The binder covers a stretch of β-sheet on an FdtA/QdtA family cupin domain-containing protein from Fulvivirga, including an exposed strand edge and the loop beside it. It is a 63-residue minibinder. All structures and binding changes described here are a computational model's predictions rather than observations.

Target sequence: MEPHIIHLKTSAGKGGELSVIDEGQLPFQVKRSYWIYNLKEDAQRGGHVHLNSDRILVCLQGEAQVKLRNRQGEEWNFTLNDPGKVLYFPQQFWIDMTCMQGSIMMALTSCSYAEDKLETDWDKFCSL

Starting binder sequence: MDEEEAREALEEAVEAAEERGDRTVVREEDGRTYYLAPAGKDIFVLFSISKDGSKLTIAIYVR

In silico complex, binder last:
């Protein structure tokens, strides 16, 4: 499956906006979630591939530019700036990301931290 | 979970967290466990999971 945006059901109420990920909506079972926040300047993140885990990325606040590449060098590019529009990408996609200062990013993953396998060498990833 | 149910659970969890000065609240109701994770000043993520752990819903609330 290729990387793509999943559009969440979103509604506005007097108290705020609600976006929901319902059971079965994601193409994997979530095992881990984490946040990255308090970014003090525009941040470059990524420079690696998750060999065995699928991911959802959510921009809860701010903006992120995400580049994903497979081992053949094909590119997918996304702008994330809406909590109701989340990015899915499967394992075996190299990620590079630039986050605007003050952004809050959330990740949902299919692996625990201990089980997640990363590769940080681009040439090694491409020869696998 | 339907929208009204998710919104009610979220609003109750946020109110409880603010009353206690606590940023994370765990609550059990009607066979589900609710975990509130504050993610920013007016940004909350609510995880709702069934008792057997098999059914997970995630709500993102921006106040």
């Amino acid at each position: 499956m290729e990387p793509h945006i999943i559009h969440l059901k979103t509604s506005a109420g007097k108290g705020g906006e609600l976006s929901v990920i319902d059971e079965g909506q994601l193409p994997f079972q979530v095992k881990r979630s984490y946040w990255i926040y308090n970014l003090k300047e525009d941040a470059q993140r990524g420079g690696h591939v998750h060999l065995n885990s699928d991911r959802i990325l959510v921009c809860l606040q701010g903006e992120a530019q995400v580049k994903l590449r497979n081992r053949q060098g094909e590119e997918w590019n996304f702008t994330l700036n809406d909590p109701g529009k989340v990015l899915y990408f499967p394992q075996q996609f190299w990620i590079d990301m630039t986050c605007m200062q003050g952004s809050i990013m959330m990740a949902l993953t299919s692996c625990s931290y201990a089980e997640d396998k990363l590769e940080t060498d681009w040439d090694k990833f491409c020869s696998l | 979970m339907d929208e009204e149910e998710a919104r009610e659970a979220l609003e109750e969890a946020v109110e409880a967290a603010e009353e206690r000065g606590d940023r994370t609240v765990v609550r059990e109701e009607d066979g589900r466990t609710y975990y509130l994770a504050p993610a920013g000043k007016d940004i909350f993520v609510l995880f709702s999971i069934s008792k057997d752990g098999s059914k997970l819903t995630i709500a993102i609330y921006v106040r």

At the start, the binder's fourth strand pairs with the target's edge, hydrogen bonding its backbone to target Glu17, Ser19 and Ile21. Its second and third strands lie against the sheet around target Trp35, and its first helix reaches target Ser11 and Leu18. Each candidate makes substitutions in the incumbent, the best binder so far, and is compared with it.

What happens with E3Q and L10Q, both in the first helix?

Prediction: The candidate scores level with the incumbent, which stays. Binder Gln3 trades glutamate's hydrogen bond to target Ser11 for one to the backbone of Lys9, and touches Val20. Binder Gln10 rests against target Leu18, which leucine only grazed. The exchanges may roughly cancel.

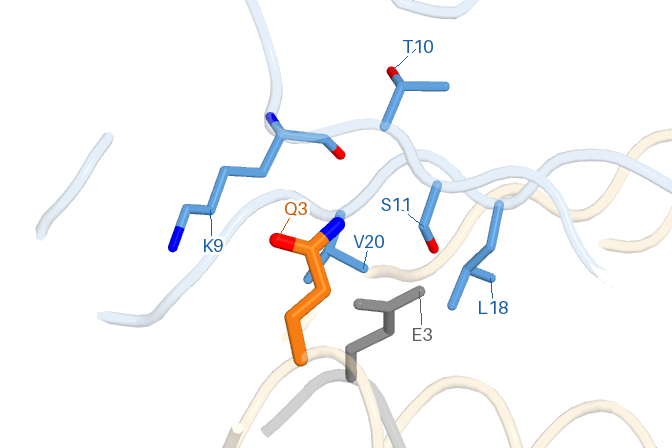
E3Q near target Lys9, Ser11 and Val20, with the old side chain gray, the new one orange and target residues blue. Dashes in these pictures mark polar contacts in a single prediction; only those that persist from model to model count as bonds in the text.

How do K55D and Y61T, on the fourth strand, affect binding?

Prediction: Binding is weaker, and the model cannot place the candidate reliably. Binder Lys55 lay against target Glu23, where aspartate would bring a like charge. Binder Tyr61 covered target Gly15, Gly16 and Leu18 and hydrogen bonded to the Gly15 backbone, a reach threonine probably lacks.

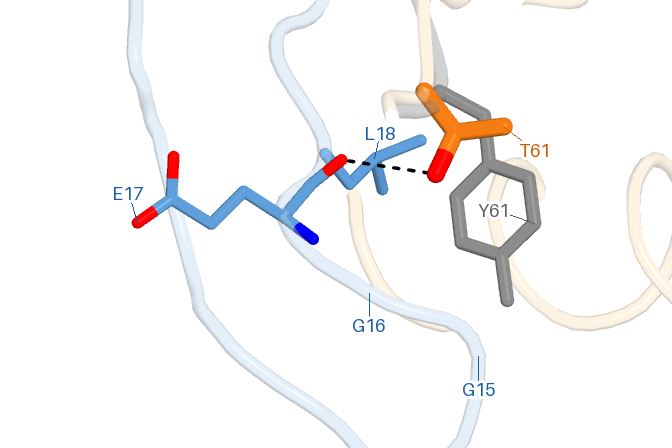
Y61T beside target Gly15, Gly16, Glu17 and Leu18.

What about A39N on the second strand with V62P on the fourth?

Prediction: The pair is computed to be unfavorable, with an uncertain pose. Binder Ala39 touched target Trp35, and Val62 paired with the backbone of target Glu17. Asparagine would put a polar group against the ring, while proline has no amide hydrogen for strand pairing. Either could be responsible.

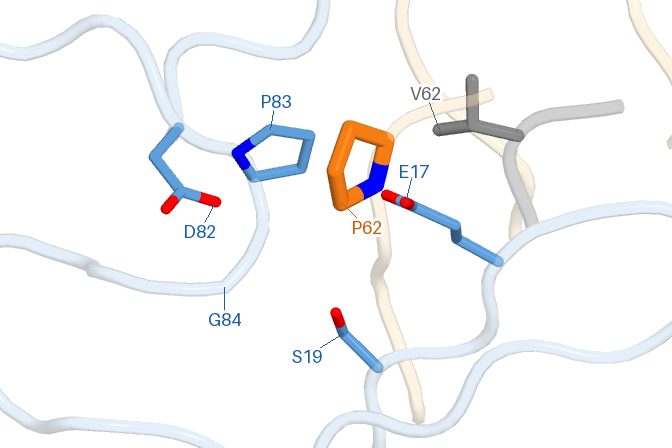
V62P near target Glu17 and Pro83, with the candidate laid onto the earlier design's pose.

How does the binder fare with F47Y on the third strand and I58V on the fourth?

Prediction: It scores below the incumbent and has no dependable pose. Binder Phe47 sat against target Ser33 and Trp35, and Ile58 against Ile21 and Leu108. An added hydroxyl and a lost methyl group might each disturb this largely nonpolar fit.

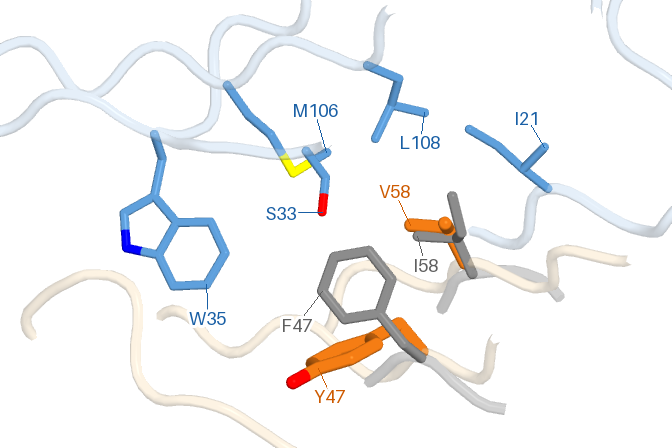
I58V and F47Y among target Ile21, Ser33, Trp35 and Leu108.

What follows from I43D and I60T, on the third and fourth strands?

Prediction: Binding weakens, and the arrangement of the complex is unclear. Binder Ile43 contacted target Leu60 and Gln61, while binder Ile60 contacted target Leu60 and Met106. Charged or polar replacements would probably be costly to bury there.

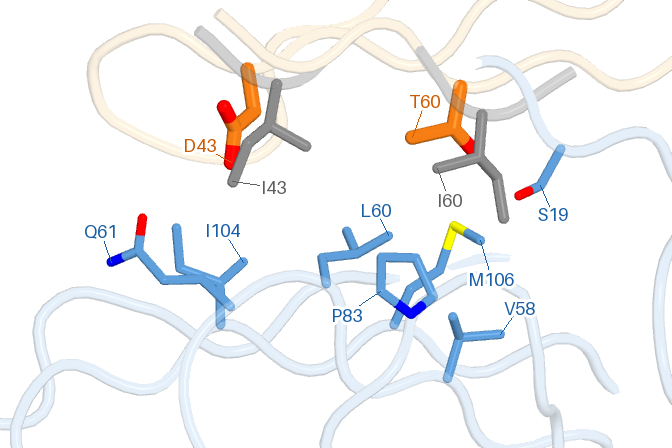
I60T and I43D near target Leu60, Gln61 and Met106, with the candidate laid onto the earlier design's pose.

Where do D22E, in a loop, and A39V leave the design?

Prediction: It scores above the incumbent, and both substitutions are kept. Binder position 22 makes no lasting target contact with either side chain. Val39 retains target Trp35 and also reaches target Leu60, while binder Tyr61 adds contact with Glu17. Better filling of the nonpolar surface is a plausible cause, though A39V is not tested alone.

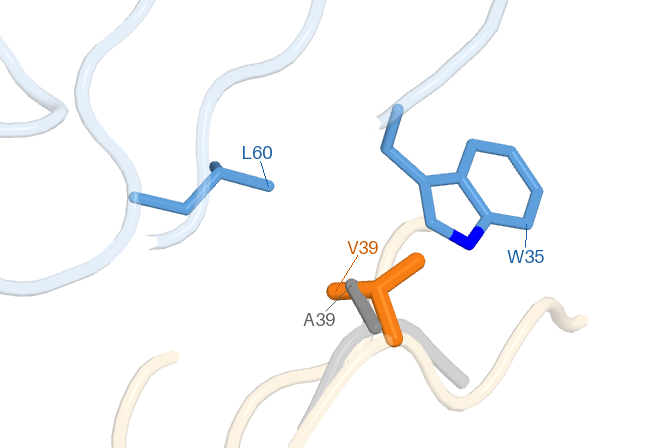
A39V beside target Trp35 and Leu60.

What is the effect of R7Q in the first helix, together with I58S?

Prediction: The combination is computed to be unfavorable. Binder Arg7 hydrogen bonded to target Ser11 and the Gly16 backbone and lay against Leu18; glutamine merely touches Gly13. Binder Ser58 keeps its backbone bond to target Ile21 but loses the side-chain contacts with Ile21 and Leu108. New contacts elsewhere apparently do not compensate.

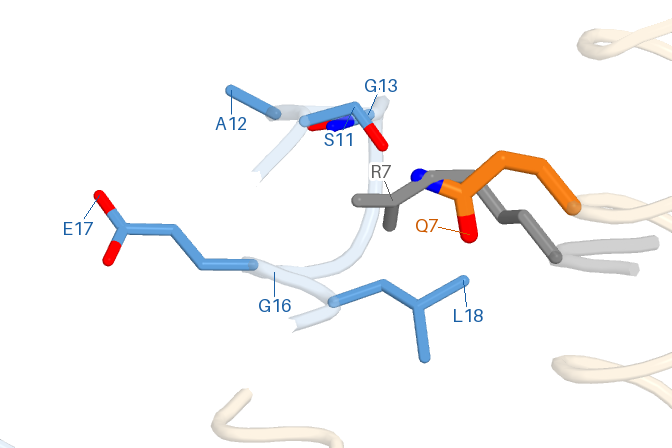
R7Q near target Ser11, Gly13, Gly16 and Leu18.

How does I58L do alongside R63M at the binder's tail?

Prediction: Binding is much weaker, with no trustworthy pose. Binder Arg63 only skimmed target Gly15 and Gly16, which casts suspicion on position 58. Leucine matches isoleucine in size but branches differently, and may sit poorly against target Ile21 and Leu108.

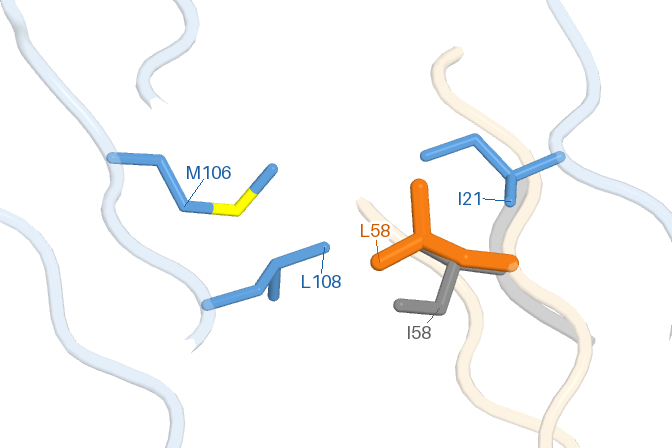
I58L beside target Ile21, Met106 and Leu108.

And if I58V is paired with R63E?

Prediction: This candidate scores below the incumbent. Binder Val58 still bonds to and touches target Ile21 but no longer reaches Leu108. Binder Glu63 stays as peripheral as arginine was. Elsewhere, binder Arg7 loses its bond to target Gly16, and Tyr61 its packing against Gly15. Both candidates containing I58V lose ground, suggesting that isoleucine's extra carbon matters.

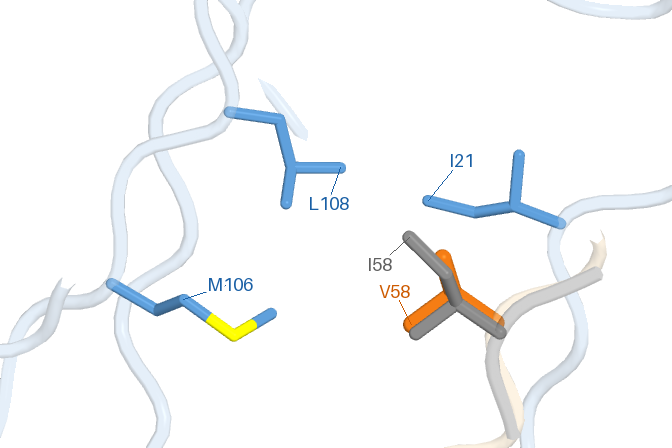
I58V beside target Ile21, Met106 and Leu108.

What comes of K41S in a loop and T57P on the fourth strand?

Prediction: Binding is stronger, and this becomes the incumbent. Binder Ser41 gives up lysine's marginal contact with target Gln61. Thr57 only brushed target residues 20 to 23, whereas Pro57 settles against Leu108, so its nonpolar ring may be what helps. Binder Arg7 also shifts, exchanging its bonds to the target backbone for packing against Ser11 and Ala12.

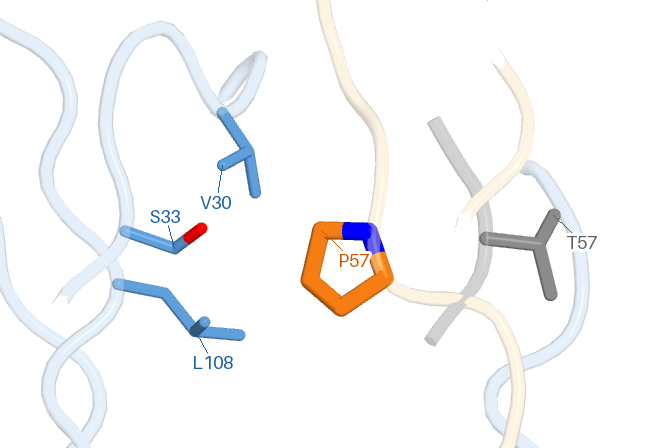
T57P near target Val30, Ser33 and Leu108, with the old binder laid onto the new pose.

How does the design respond to V39I and Y61H?

Prediction: It scores far below the incumbent, and its placement is doubtful. Isoleucine may crowd the spot binder Val39 occupied against target Trp35 and Leu60. The shorter histidine may miss binder Tyr61's bond to the target Gly15 backbone. Their shares cannot be separated.

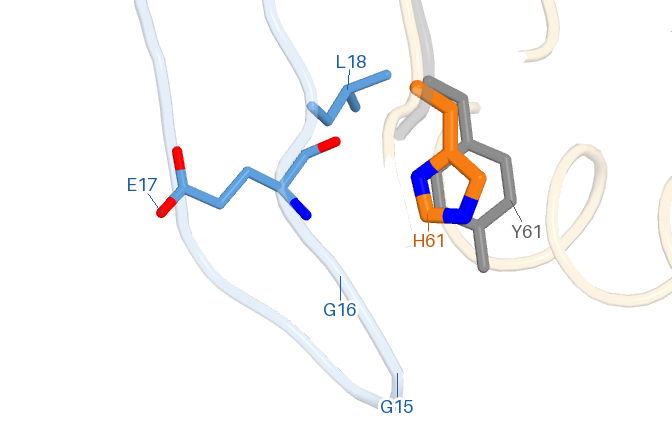
Y61H beside target Gly15, Gly16, Glu17 and Leu18.

What do F47L and V62M do?

Prediction: Together they are computed to be unfavorable. Binder Leu47 still touches target Trp35, and Met62 keeps the backbone bond to Glu17 while adding contact with Pro83. The contacts do not explain the decline, though leucine may match tryptophan less well than an aromatic ring does.

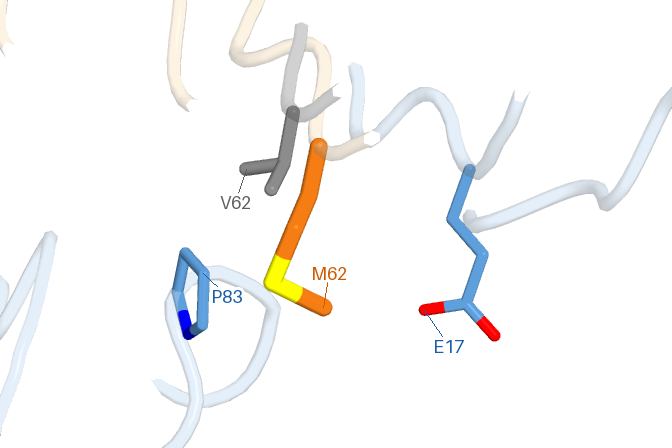
V62M beside target Glu17 and Pro83.

What is the result of combining F47N with I60V?

Prediction: Binding is far weaker. Binder Asn47 scarcely reaches target Trp35. Binder Val60 retains its backbone bond to target Ser19 and its contact with Leu60, but swaps Met106 for Pro83. Reduced nonpolar coverage of the sheet probably outweighs the new hydrogen bonds to target Gly16.

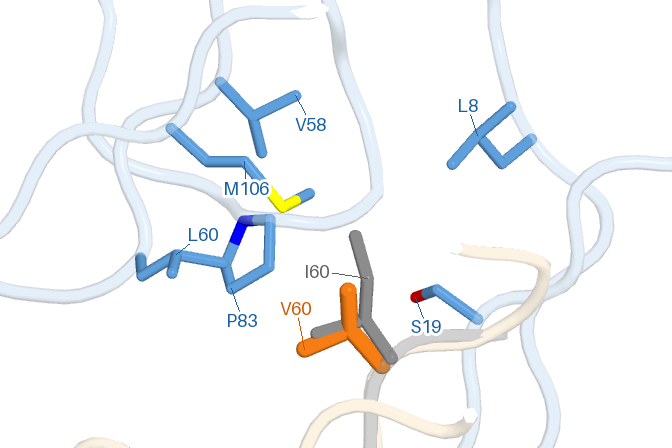
I60V among target Ser19, Leu60, Pro83 and Met106.

How do E3S and R7K play out in the first helix?

Prediction: The candidate scores far below the incumbent. Binder Ser3 loses glutamate's contacts with target Lys9 and Val20, and escaping the like charge of target Asp22 does not rescue it. Binder Lys7 still bonds to target Ser11 and touches Leu18, but no longer lies against Ser11 and Ala12. The helix seems to need glutamate's length, arginine's broad tip, or both.

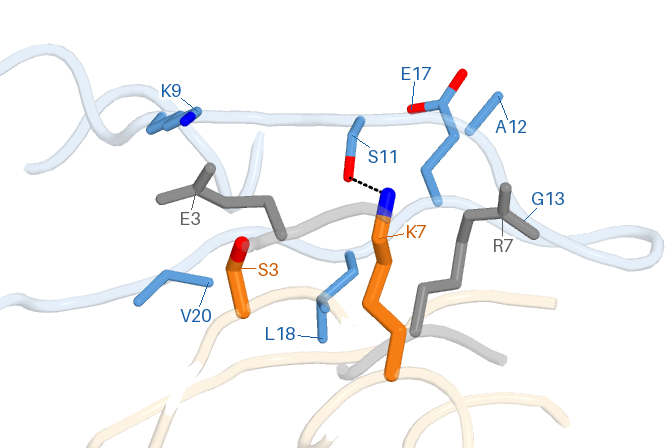
R7K and E3S near target Lys9, Ser11, Ala12, Leu18 and Val20.

What changes with P57R and V62T?

Prediction: Binding is weaker. Binder Arg57 forms a salt bridge with target Asp22 and touches Val20, but abandons Leu108. Binder Thr62 preserves the backbone bond to target Glu17. Another salt bridge appears, from binder Arg32 to target Glu23, while some helix packing disappears. These charge pairs may be worth less than the packing lost.

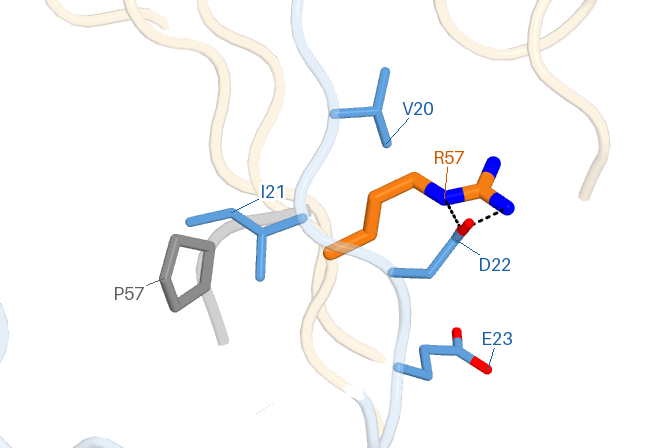
P57R near target Val20, Asp22 and Glu23, with the old binder laid onto the new pose.

How does G40R, in a loop, fare with I58A?

Prediction: The pair is computed to be unfavorable. Where glycine hardly met target Ile104, binder Arg40 contacts Ile104 and Tyr37 and hydrogen bonds to Asn38. Binder Ala58 keeps the backbone bond to target Ile21, by now isoleucine's only steady contact. These contacts leave the loss unexplained; glycine's flexibility or isoleucine's preference for strands may matter.

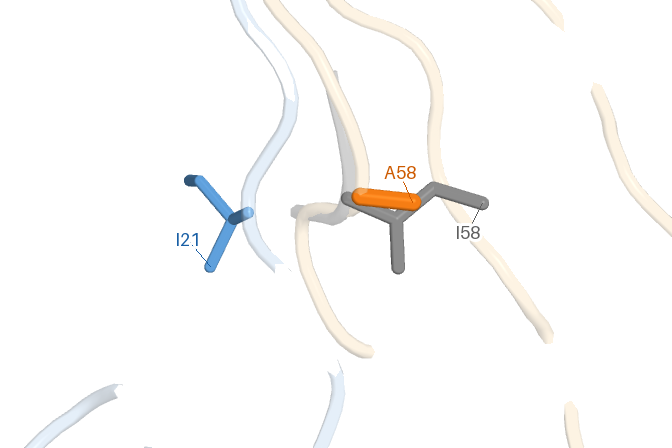
I58A beside target Ile21.

What happens with L10V in the first helix and S50K on the third strand?

Prediction: Binding is much stronger, and both substitutions are kept. Binder Val10 draws back from target Leu18. Binder Lys50 forms a salt bridge with target Glu23, where serine had no stable contact. Binder Glu3 regains its hydrogen bond to target Ser11, and Arg7 its bonds to the Ser11 and Gly16 backbones. The charge pair and a resettled helix could both contribute.

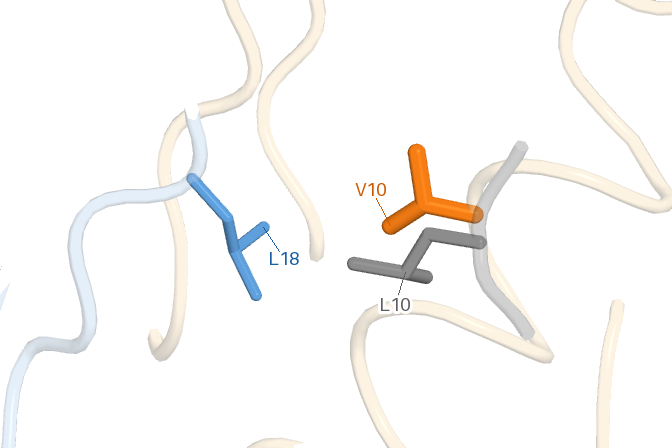
L10V beside target Leu18.

That candidate is the best overall, carrying L10V, D22E, A39V, K41S, S50K and T57P. It scores far above the start, and its interface is modelled with confidence.

Final binder sequence: MDEEEAREAVEEAVEAAEERGERTVVREEDGRTYYLAPVGSDIFVLFSIKKDGSKLPIAIYVR

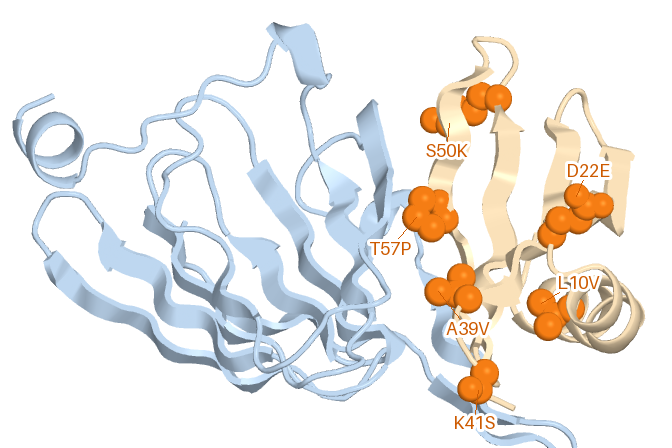
The final complex, with the target pale blue, the binder pale orange and side chains that differ from the start as orange spheres.

The predictions favor a binder strand that pairs with target Glu17, Ser19 and Ile21 through binder Val62, Ile60 and Ile58, backed by closely fitted nonpolar side chains. On the binder, that means Val39 and Phe47 against target Trp35, Ile43 and Val45 against target Leu60, and Pro57 against target Leu108. Around this core they favor long side chains that can bond to the target: Glu3 toward Lys9 and Ser11, Arg7 and Tyr61 toward the Gly15–Gly16 stretch, and Lys50 toward Glu23.

Since substitutions always come in pairs, individual assignments remain inferences. The predictions argue against polar groups in the nonpolar core, proline at binder position 62, and replacing binder Arg7, Phe47, Ile58, Ile60 or Tyr61, even with a similar residue.